The target is a UTRA domain-containing protein from Pseudonocardiaceae, possibly a single domain of it.

Target sequence: MLTVHQVRLRHEDELMAIPEVVAVTEHENAEMPLIRVFITGRPQRARIPAVLDGYPVEVLIRRKRPF

Starting nanobody, numbered sequentially: QVQLQESGGGLVQAGGSLRLSCAASERPLSDYVVGWFRQGPGKEREFAAAIIFLVGTTYYADSVKGRFTISRDNDKNTVYLQMNSLKPDDTAVYYCAATRYIIAFGVPPAEEYDYWGQGTQVTVSS

Computed backbone of the complex, before any changes:
């Protein structure tokens, strides 16, 4: 069974190729590890998998950095 | 390919309750968002409720909040819709649907669901 870190590494390039995606991270918590995908722009156009290799995916809105 | 079969529909008096089931075969629902949609006579199909099967996160249309509860049973690969305080306006064919995708601001619209059951009729009499 892959760890959430291994799953993030496995899928990161694929997810970052989606135009609205600006970051992909993992989150470890006591209840359930998960992948976070940060998006900007028009959120209704980003199609993000709900689950990756048995880990849930959380999609969050992030403003681009000023630089 | 996941295959979906609804059951539990029927005729009920206003104020009554029904529980719908959506049993999945061929694939586990653990990769899917599962939604319930309904279509009343002469109306467009509308969203009722959805669940992210793996984690149990739920979403509801405003018209059913507080009356309907969506849930799942991982061992049975099944999603349920408990419908309480039923009204004549709840009369519809109820469809179960599944998709692998989520969006940032809630449930995927009906067009994003790739797999659909055949529907189960719910009729609420006054």
């Amino acid at each position: 069974m892959l760890t959430v870190h291994q799953v993030r590494l496995r899928h990161e390039d694929e997810l970052m190729a989606i135009p609205e995606v600006v970051a992909v991270t993992e989150h470890e918590n006591a209840e359930m590890p998960l992948i976070r995908v940060f998006i900007t722009g028009r959120p209704q156009r980003a199609r993000i998998p709900a689950v990756l290799d048995g880990y849930p995916v959380e999609v969050l809105i992030r403003r681009k950095r000023p630089f | 390919q996941v295959q979906l079969q609804e059951s539990g529909g029927g005729l009920v008096q206003a104020g009554g309750s029904l529980r719908l089931s959506c049993a999945a075969s061929e694939r586990p629902l653990s990769d899917y968002v599962v939604g319930w949609f309904r279509q009343g006579p002469g109306k467009e199909r509308e969203f009722a409720a959805a669940i992210i099967f793996l984690v149990g996160t739920t979403y509801y249309a405003d018209s059913v909040k507080g009356r309907f509860t969506i849930s799942r049973d991982n061992d049975k690969n099944t999603v349920y819709l408990q419908m309480n305080s039923l009204k004549p306006d709840d009369t519809a064919v109820y469809y179960c649907a599944a998709t692998r995708y989520i969006i940032a601001f809630g449930v995927p619209p009906a067009e994003e669901y790739d797999y659909w059951g055949q529907g189960t009729q719910v009729t609420v009499s006054s």

All structures and binding changes described here are computed predictions, not laboratory measurements.

## Variant 1

D31->N alters a binder CDR1 residue that grazes target A50 and V51, and Y101->N removes a CDR3 ring that rests on target R47 and I48. Together they are predicted to make the binder bind far worse than the parent (the best design so far, here the starting one). No reliable pose emerges. Loss of the ring's packing is the likelier cause, though neither mutation is isolated.

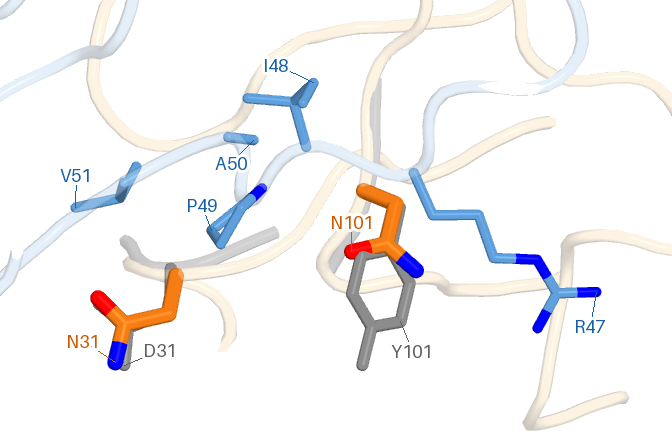
Y101->N and D31->N, with old side chains in gray, new ones in orange and target R47 to V51 in blue. Dashes in these pictures mark polar contacts in a single prediction; the discussion ignores those that don't recur across predictions.

## Variant 2

D31->V and V33->D change two CDR1 residues that lightly touch target A50, with D31 also brushing target V51. The modelled interaction loses much of its strength against the parent. The binder has no dependable placement, and such faint original contacts do not explain so large a loss.

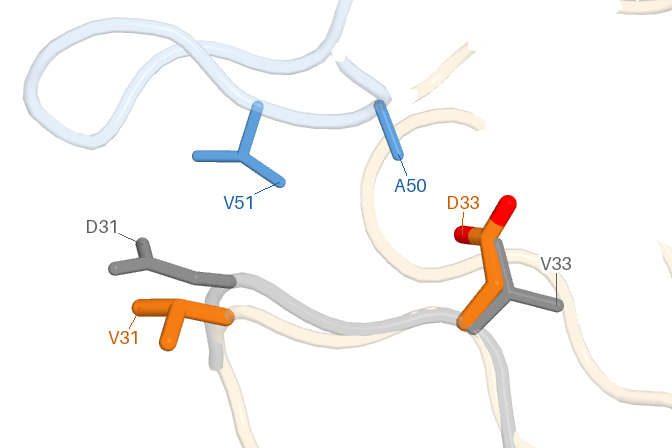
D31->V and V33->D laid onto the parent's pose, near target A50 and V51.

## Variant 3

L54->E replaces a CDR2 leucine lying against target V51 and P56, while F105->Y adds a hydroxyl to a CDR3 ring contacting target P43 and I61. The pair renders the binder less sticky in the prediction. Its pose is uncertain, but both mutations bring polar groups to nonpolar surfaces, so either could be responsible.

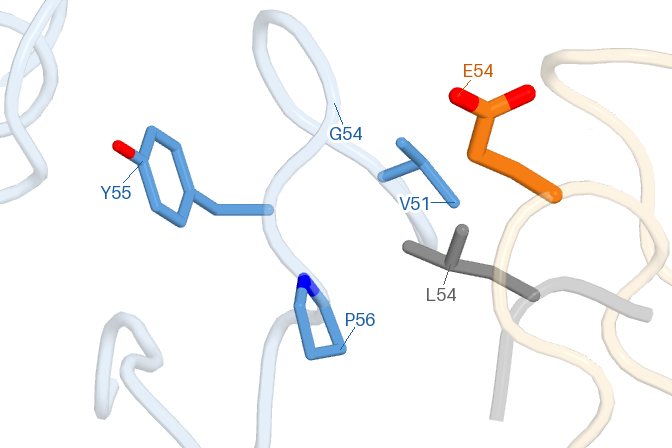
L54->E beside target V51, G54, Y55 and P56.

## Variant 4

R100->W changes a CDR3 residue whose backbone hydrogen-bonds to that of target A50. Carrying it, the binder is greatly impaired in predicted binding. No well-defined complex results. Tryptophan could make the same backbone bond, so its rigid bulk may instead disturb the loop.

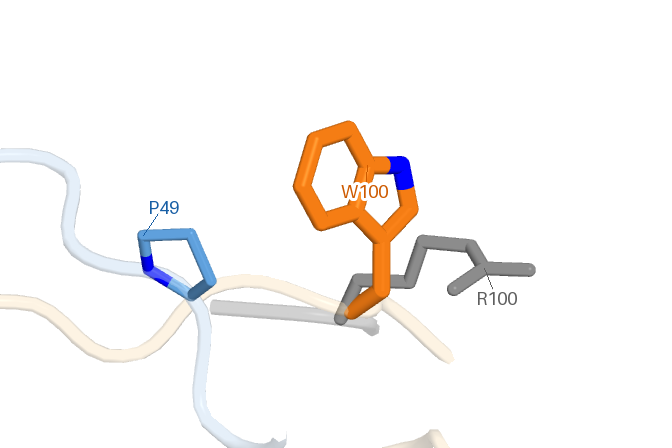
R100->W near target P49.

## Variant 5

I102->F enlarges a CDR3 residue that pairs backbones with target I48 and nestles against target I48, A50 and V59. The computed result is a setback. The new contacts cannot be placed with confidence, but a flat ring may fit this aliphatic patch less well than branched isoleucine.

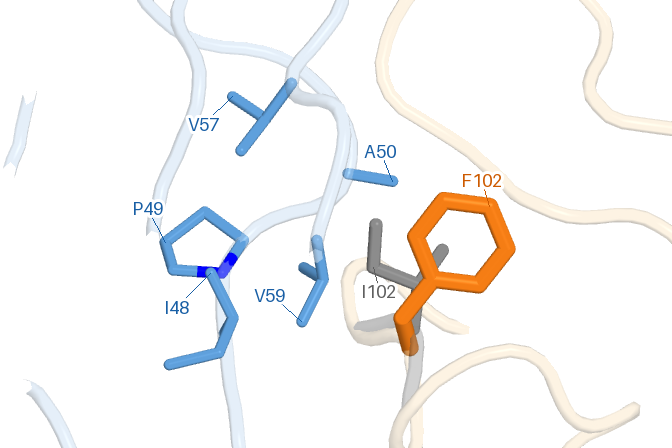
I102->F among target I48, A50, V57 and V59.

## Variant 6

D31->W enlarges the residue skimming target A50 and V51, and L54->N replaces the leucine on target V51 and P56. For this pair, predicted binding is lower. The pose is unresolved. An amide is plausibly a poor substitute for leucine on a nonpolar surface, although the tryptophan may also contribute.

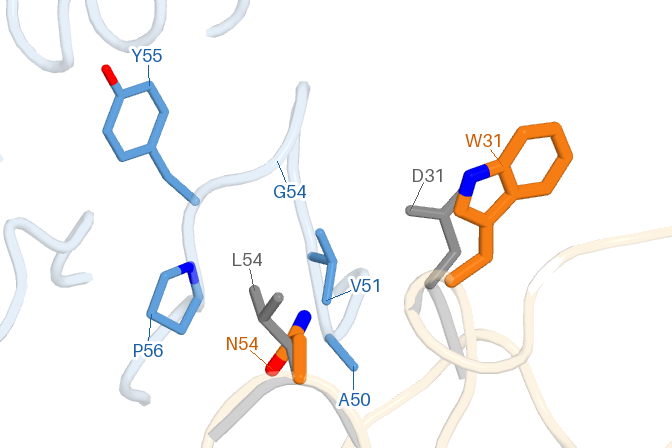
L54->N and D31->W laid onto the parent's pose, near target A50, V51 and P56.

## Variant 7

L54->D alone replaces the leucine covering target V51 and P56. It is predicted to make the binder bind far worse. No trustworthy pose remains, probably because a short, charged side chain is costly to strip of water and offers little packing. This fits the losses in the variants carrying glutamate or asparagine here.

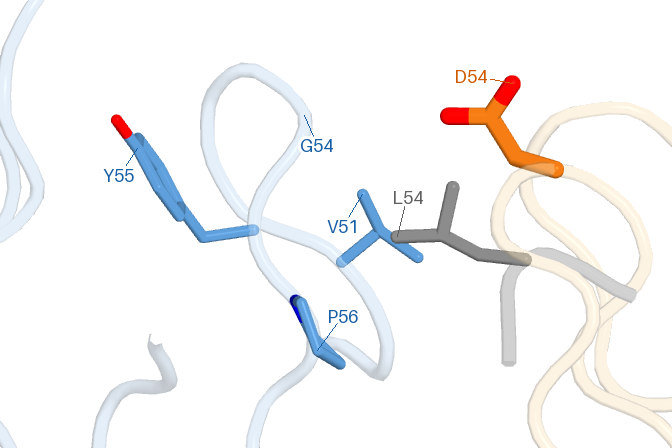
L54->D beside target V51, G54, Y55 and P56.

## Variant 8

E112->Q neutralizes a CDR3 glutamate that lies against target R47 and forms a salt bridge with it. The modelled interaction gains strength over the parent, and this variant becomes the new parent.

Q112 only brushes target Q44 and R47, while binder D114 takes over the salt bridge. Binder I102 also stops packing against target I48. The arginine thus keeps an acidic partner, and the loop may sit more comfortably when D114 supplies it.

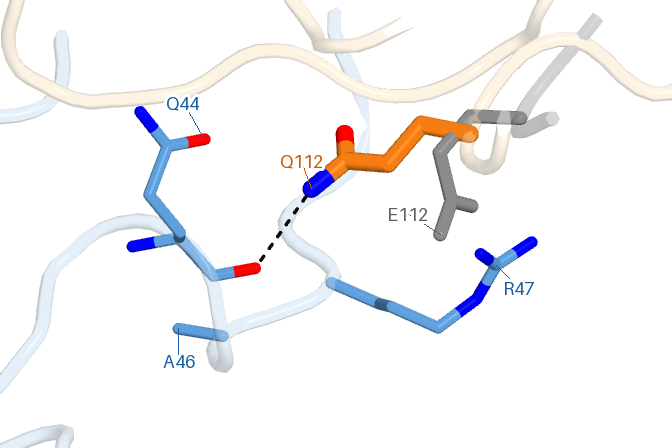
E112->Q near target Q44, A46 and R47.

## Variant 9

Y101->M removes the ring on target R47 and I48, and A104->L enlarges a CDR3 residue that now meets target V59 and I61. These mutations render the binder far less sticky in the prediction. It finds no convincing pose. Methionine lacks the ring's flat face and leucine may crowd the target strand, but their effects cannot be separated.

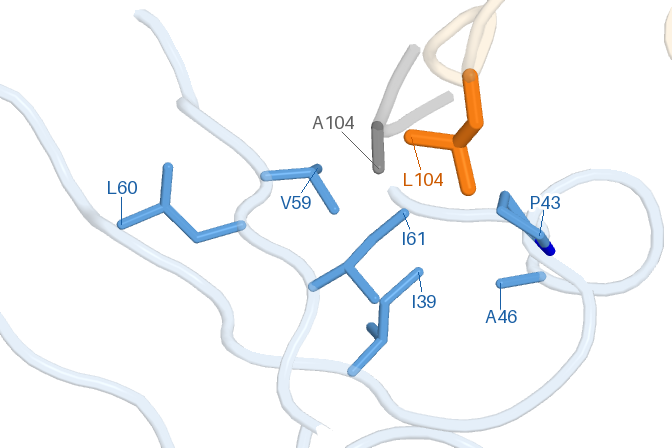
A104->L near target P43, V59 and I61.

## Variant 10

R100->N shortens and neutralizes the residue that bonds to the backbone of target A50. Carrying it, the binder is severely impaired in predicted binding relative to the parent. N100 keeps the backbone hydrogen bond, so the contacts do not account for the loss.

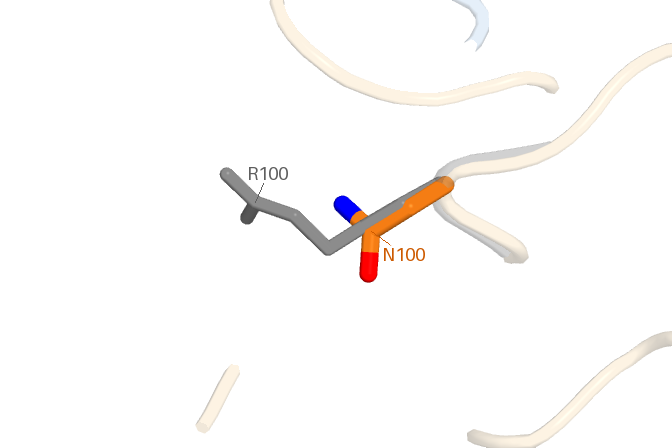
R100->N, with no target residue close enough to draw.

## Variant 11

R100->E reverses the charge of the residue bonded to target A50. I102->F replaces the isoleucine that pairs with target I48 and, in this parent, contacts target A50, V57 and V59. Overall, the prediction is a setback.

Both backbone bonds survive, and F102 leans on target I48 and V59. Binder A104 leaves target V59 and I61 for P43, and binder L54 picks up target Y55. The larger ring may push the CDR3 tip off the strand, though E100 may share responsibility.

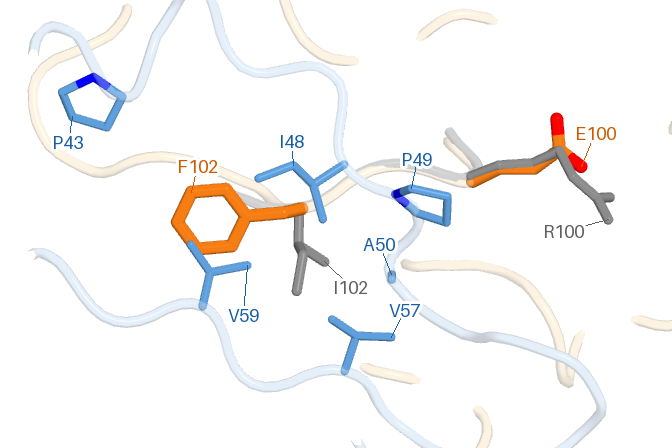
I102->F and R100->E with target P43, I48, A50, V57 and V59.

## Variant 12

R100->E now appears alone, at the residue that pairs backbones with target A50. For this mutation, computed binding is lower. The hydrogen bond persists, leaving the drop unexplained by contacts. An indirect effect on loop shape or charge balance is possible.

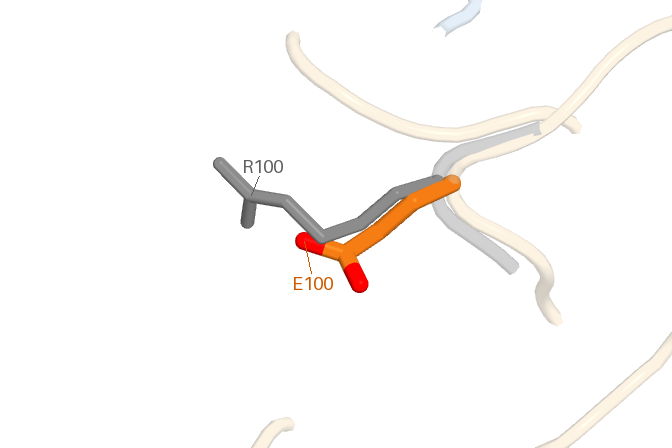
R100->E, with no target residue within drawing range.

## Variant 13

I102->M puts an unbranched chain in place of the isoleucine on target A50, V57 and V59. It is expected to make the binder bind worse. M102 retains the backbone bond to target I48 but packs only against target A50, while binder F105 regains target P43. Flexible methionine seems to fill the space beside the two valines less well.

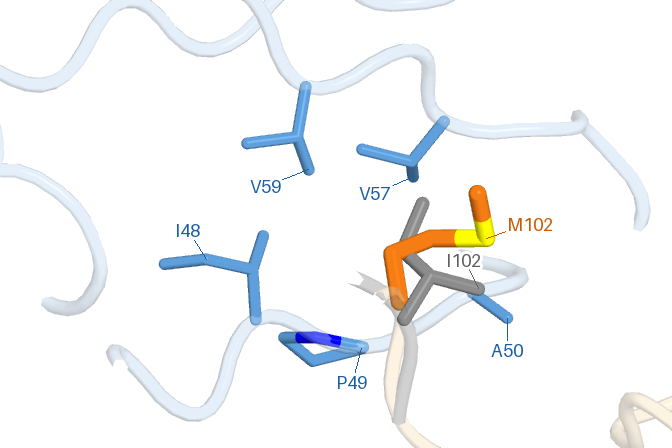
I102->M among target I48, A50, V57 and V59.

## Variant 14

Y101->L removes the ring on target R47 and I48, and D114->L removes the acid paired with that same arginine. The predicted interaction loses a great deal of strength against the parent. No credible pose is found, perhaps because target R47 loses its packing partner and its salt bridge at once.

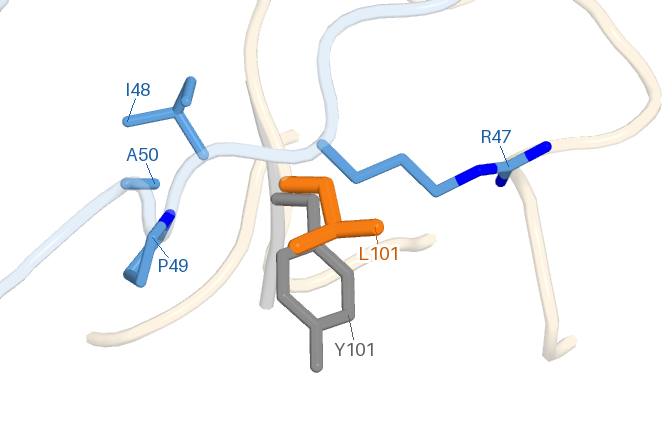
Y101->L beside target R47, I48, P49 and A50.

## Variant 15

Y101->R alone replaces the tyrosine resting on target R47 and I48. It renders the modelled binder far less sticky. The complex is poorly defined. Repulsion from target R47 may contribute, but the variants with neutral replacements also fare badly, which suggests that the ring itself matters.

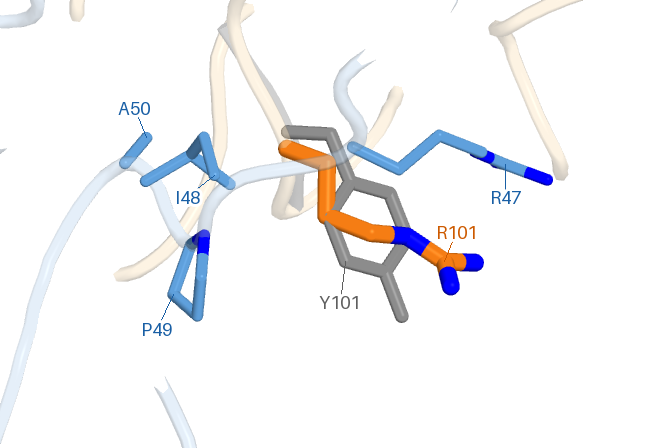
Y101->R beside target R47, I48, P49 and A50.

## Variant 16

T57->R changes a binder CDR2 residue with no lasting target contact, and R100->E again alters the residue bonded to target A50. Carrying both, the binder is improved in predicted binding and becomes the new parent.

R57 likewise makes no consistent contact, E100 keeps the backbone bond, and binder L54 extends onto target Y55. Since R100->E alone is unfavorable in the same parent, T57->R makes the difference, at least alongside E100. It may offset the lost positive charge, but the contacts do not establish a mechanism.

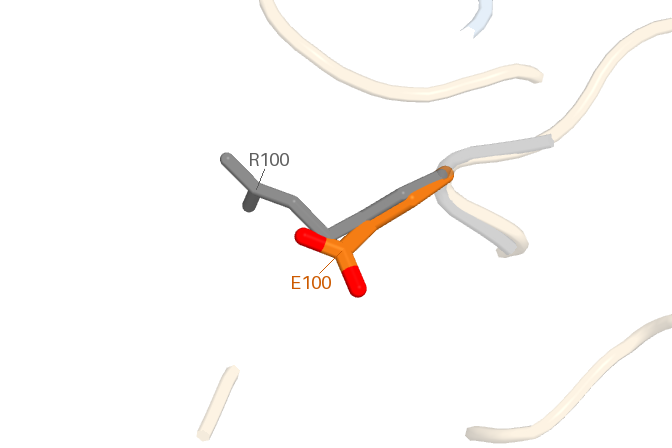
R100->E, with no target residue near enough to show.

## Variant 17

V55->R replaces a binder CDR2 valine touching target M32 and P56, and Y101->A strips away the ring on target R47 and I48. The computed result is a major setback. The binder cannot be placed reliably. This agrees with the other Y101 replacements, although a charge on the nonpolar CDR2 contact may add to the loss.

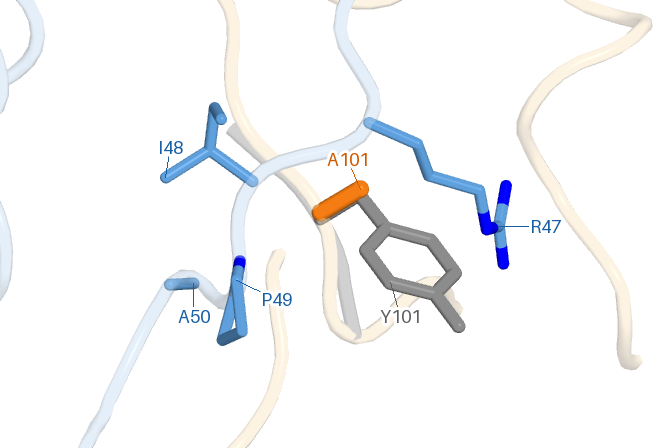
Y101->A beside target R47, I48, P49 and A50.

## Variant 18

V55->I slightly enlarges the binder residue on target M32 and P56, and E100->N neutralizes the one bonded to target A50. Predicted binding is about steady, and the parent is retained. Both new residues keep the old contacts. Asparagine at 100 is very costly in variant 10, so its effect appears to depend on context, possibly on binder R57 or I55.

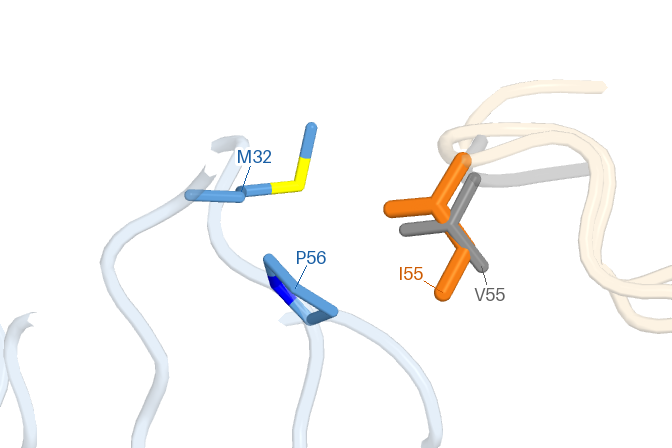
V55->I against target M32 and P56.

## Variant 19

I102->A trims a residue that now packs against target A50 and hydrogen-bonds through its backbone to target Q44 and I48. F105->Y changes a ring that no longer has a stable target contact. The pair is predicted to make the binder bind worse.

A102 keeps the bond to target I48 and meets target V57 and V59, while Y105 grazes target E58, V59 and I61. Binder R57 reaches target M32 and forms a salt bridge with target E58, which also hydrogen-bonds to binder Y59. However, binder L54 loses target Y55 and P56, and binder I103 loses target Q44. The binder appears to shift, with the new polar contacts failing to repay the lost packing, though neither mutation is isolated.

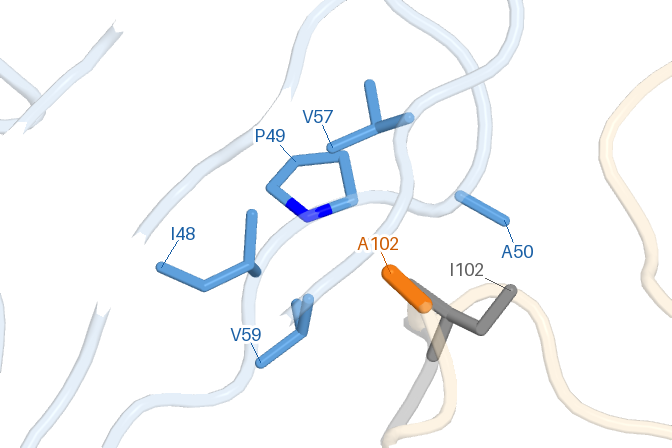
I102->A among target I48, A50, V57 and V59.

## The resulting design

The best design is variant 16, which carries T57->R, R100->E and E112->Q. It is predicted to bind far better than the starting nanobody, and its interface is modelled with moderate confidence.

Final sequence: QVQLQESGGGLVQAGGSLRLSCAASERPLSDYVVGWFRQGPGKEREFAAAIIFLVGRTYYADSVKGRFTISRDNDKNTVYLQMNSLKPDDTAVYYCAATEYIIAFGVPPAEQYDYWGQGTQVTVSS

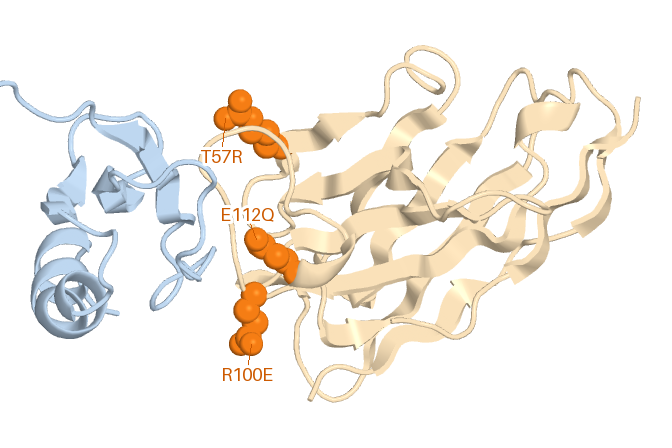
The final complex, with the target in pale blue, the binder in pale orange and side chains that differ from the start as orange spheres.

## What the target favors

The predictions favor a CDR3 held by backbone hydrogen bonds, from binder position 100 to target A50, from 102 to target I48 and Q44, and from 104 to target Q44. Around these, they favor tyrosine at 101 over target R47 and I48, branched isoleucine at 102, and an acid at 114 facing target R47, with neutral glutamine at 112. The best design also keeps I103 against target Q44 and a small alanine at 104 against target V59 and I61.

In CDR2, the predictions favor nonpolar side chains: leucine at 54 on target V51, Y55 and P56, and valine or possibly isoleucine at 55 on target M32 and P56. Arginine at binder position 57 helps alongside E100 despite making no steady contact.

The changes to avoid are removing the ring at 101, placing polar or acidic residues at 54, and replacing isoleucine at 102 with phenylalanine or methionine. Position 100 also needs care: although it bonds only through its backbone, every replacement of its arginine made without binder R57 lowers predicted binding.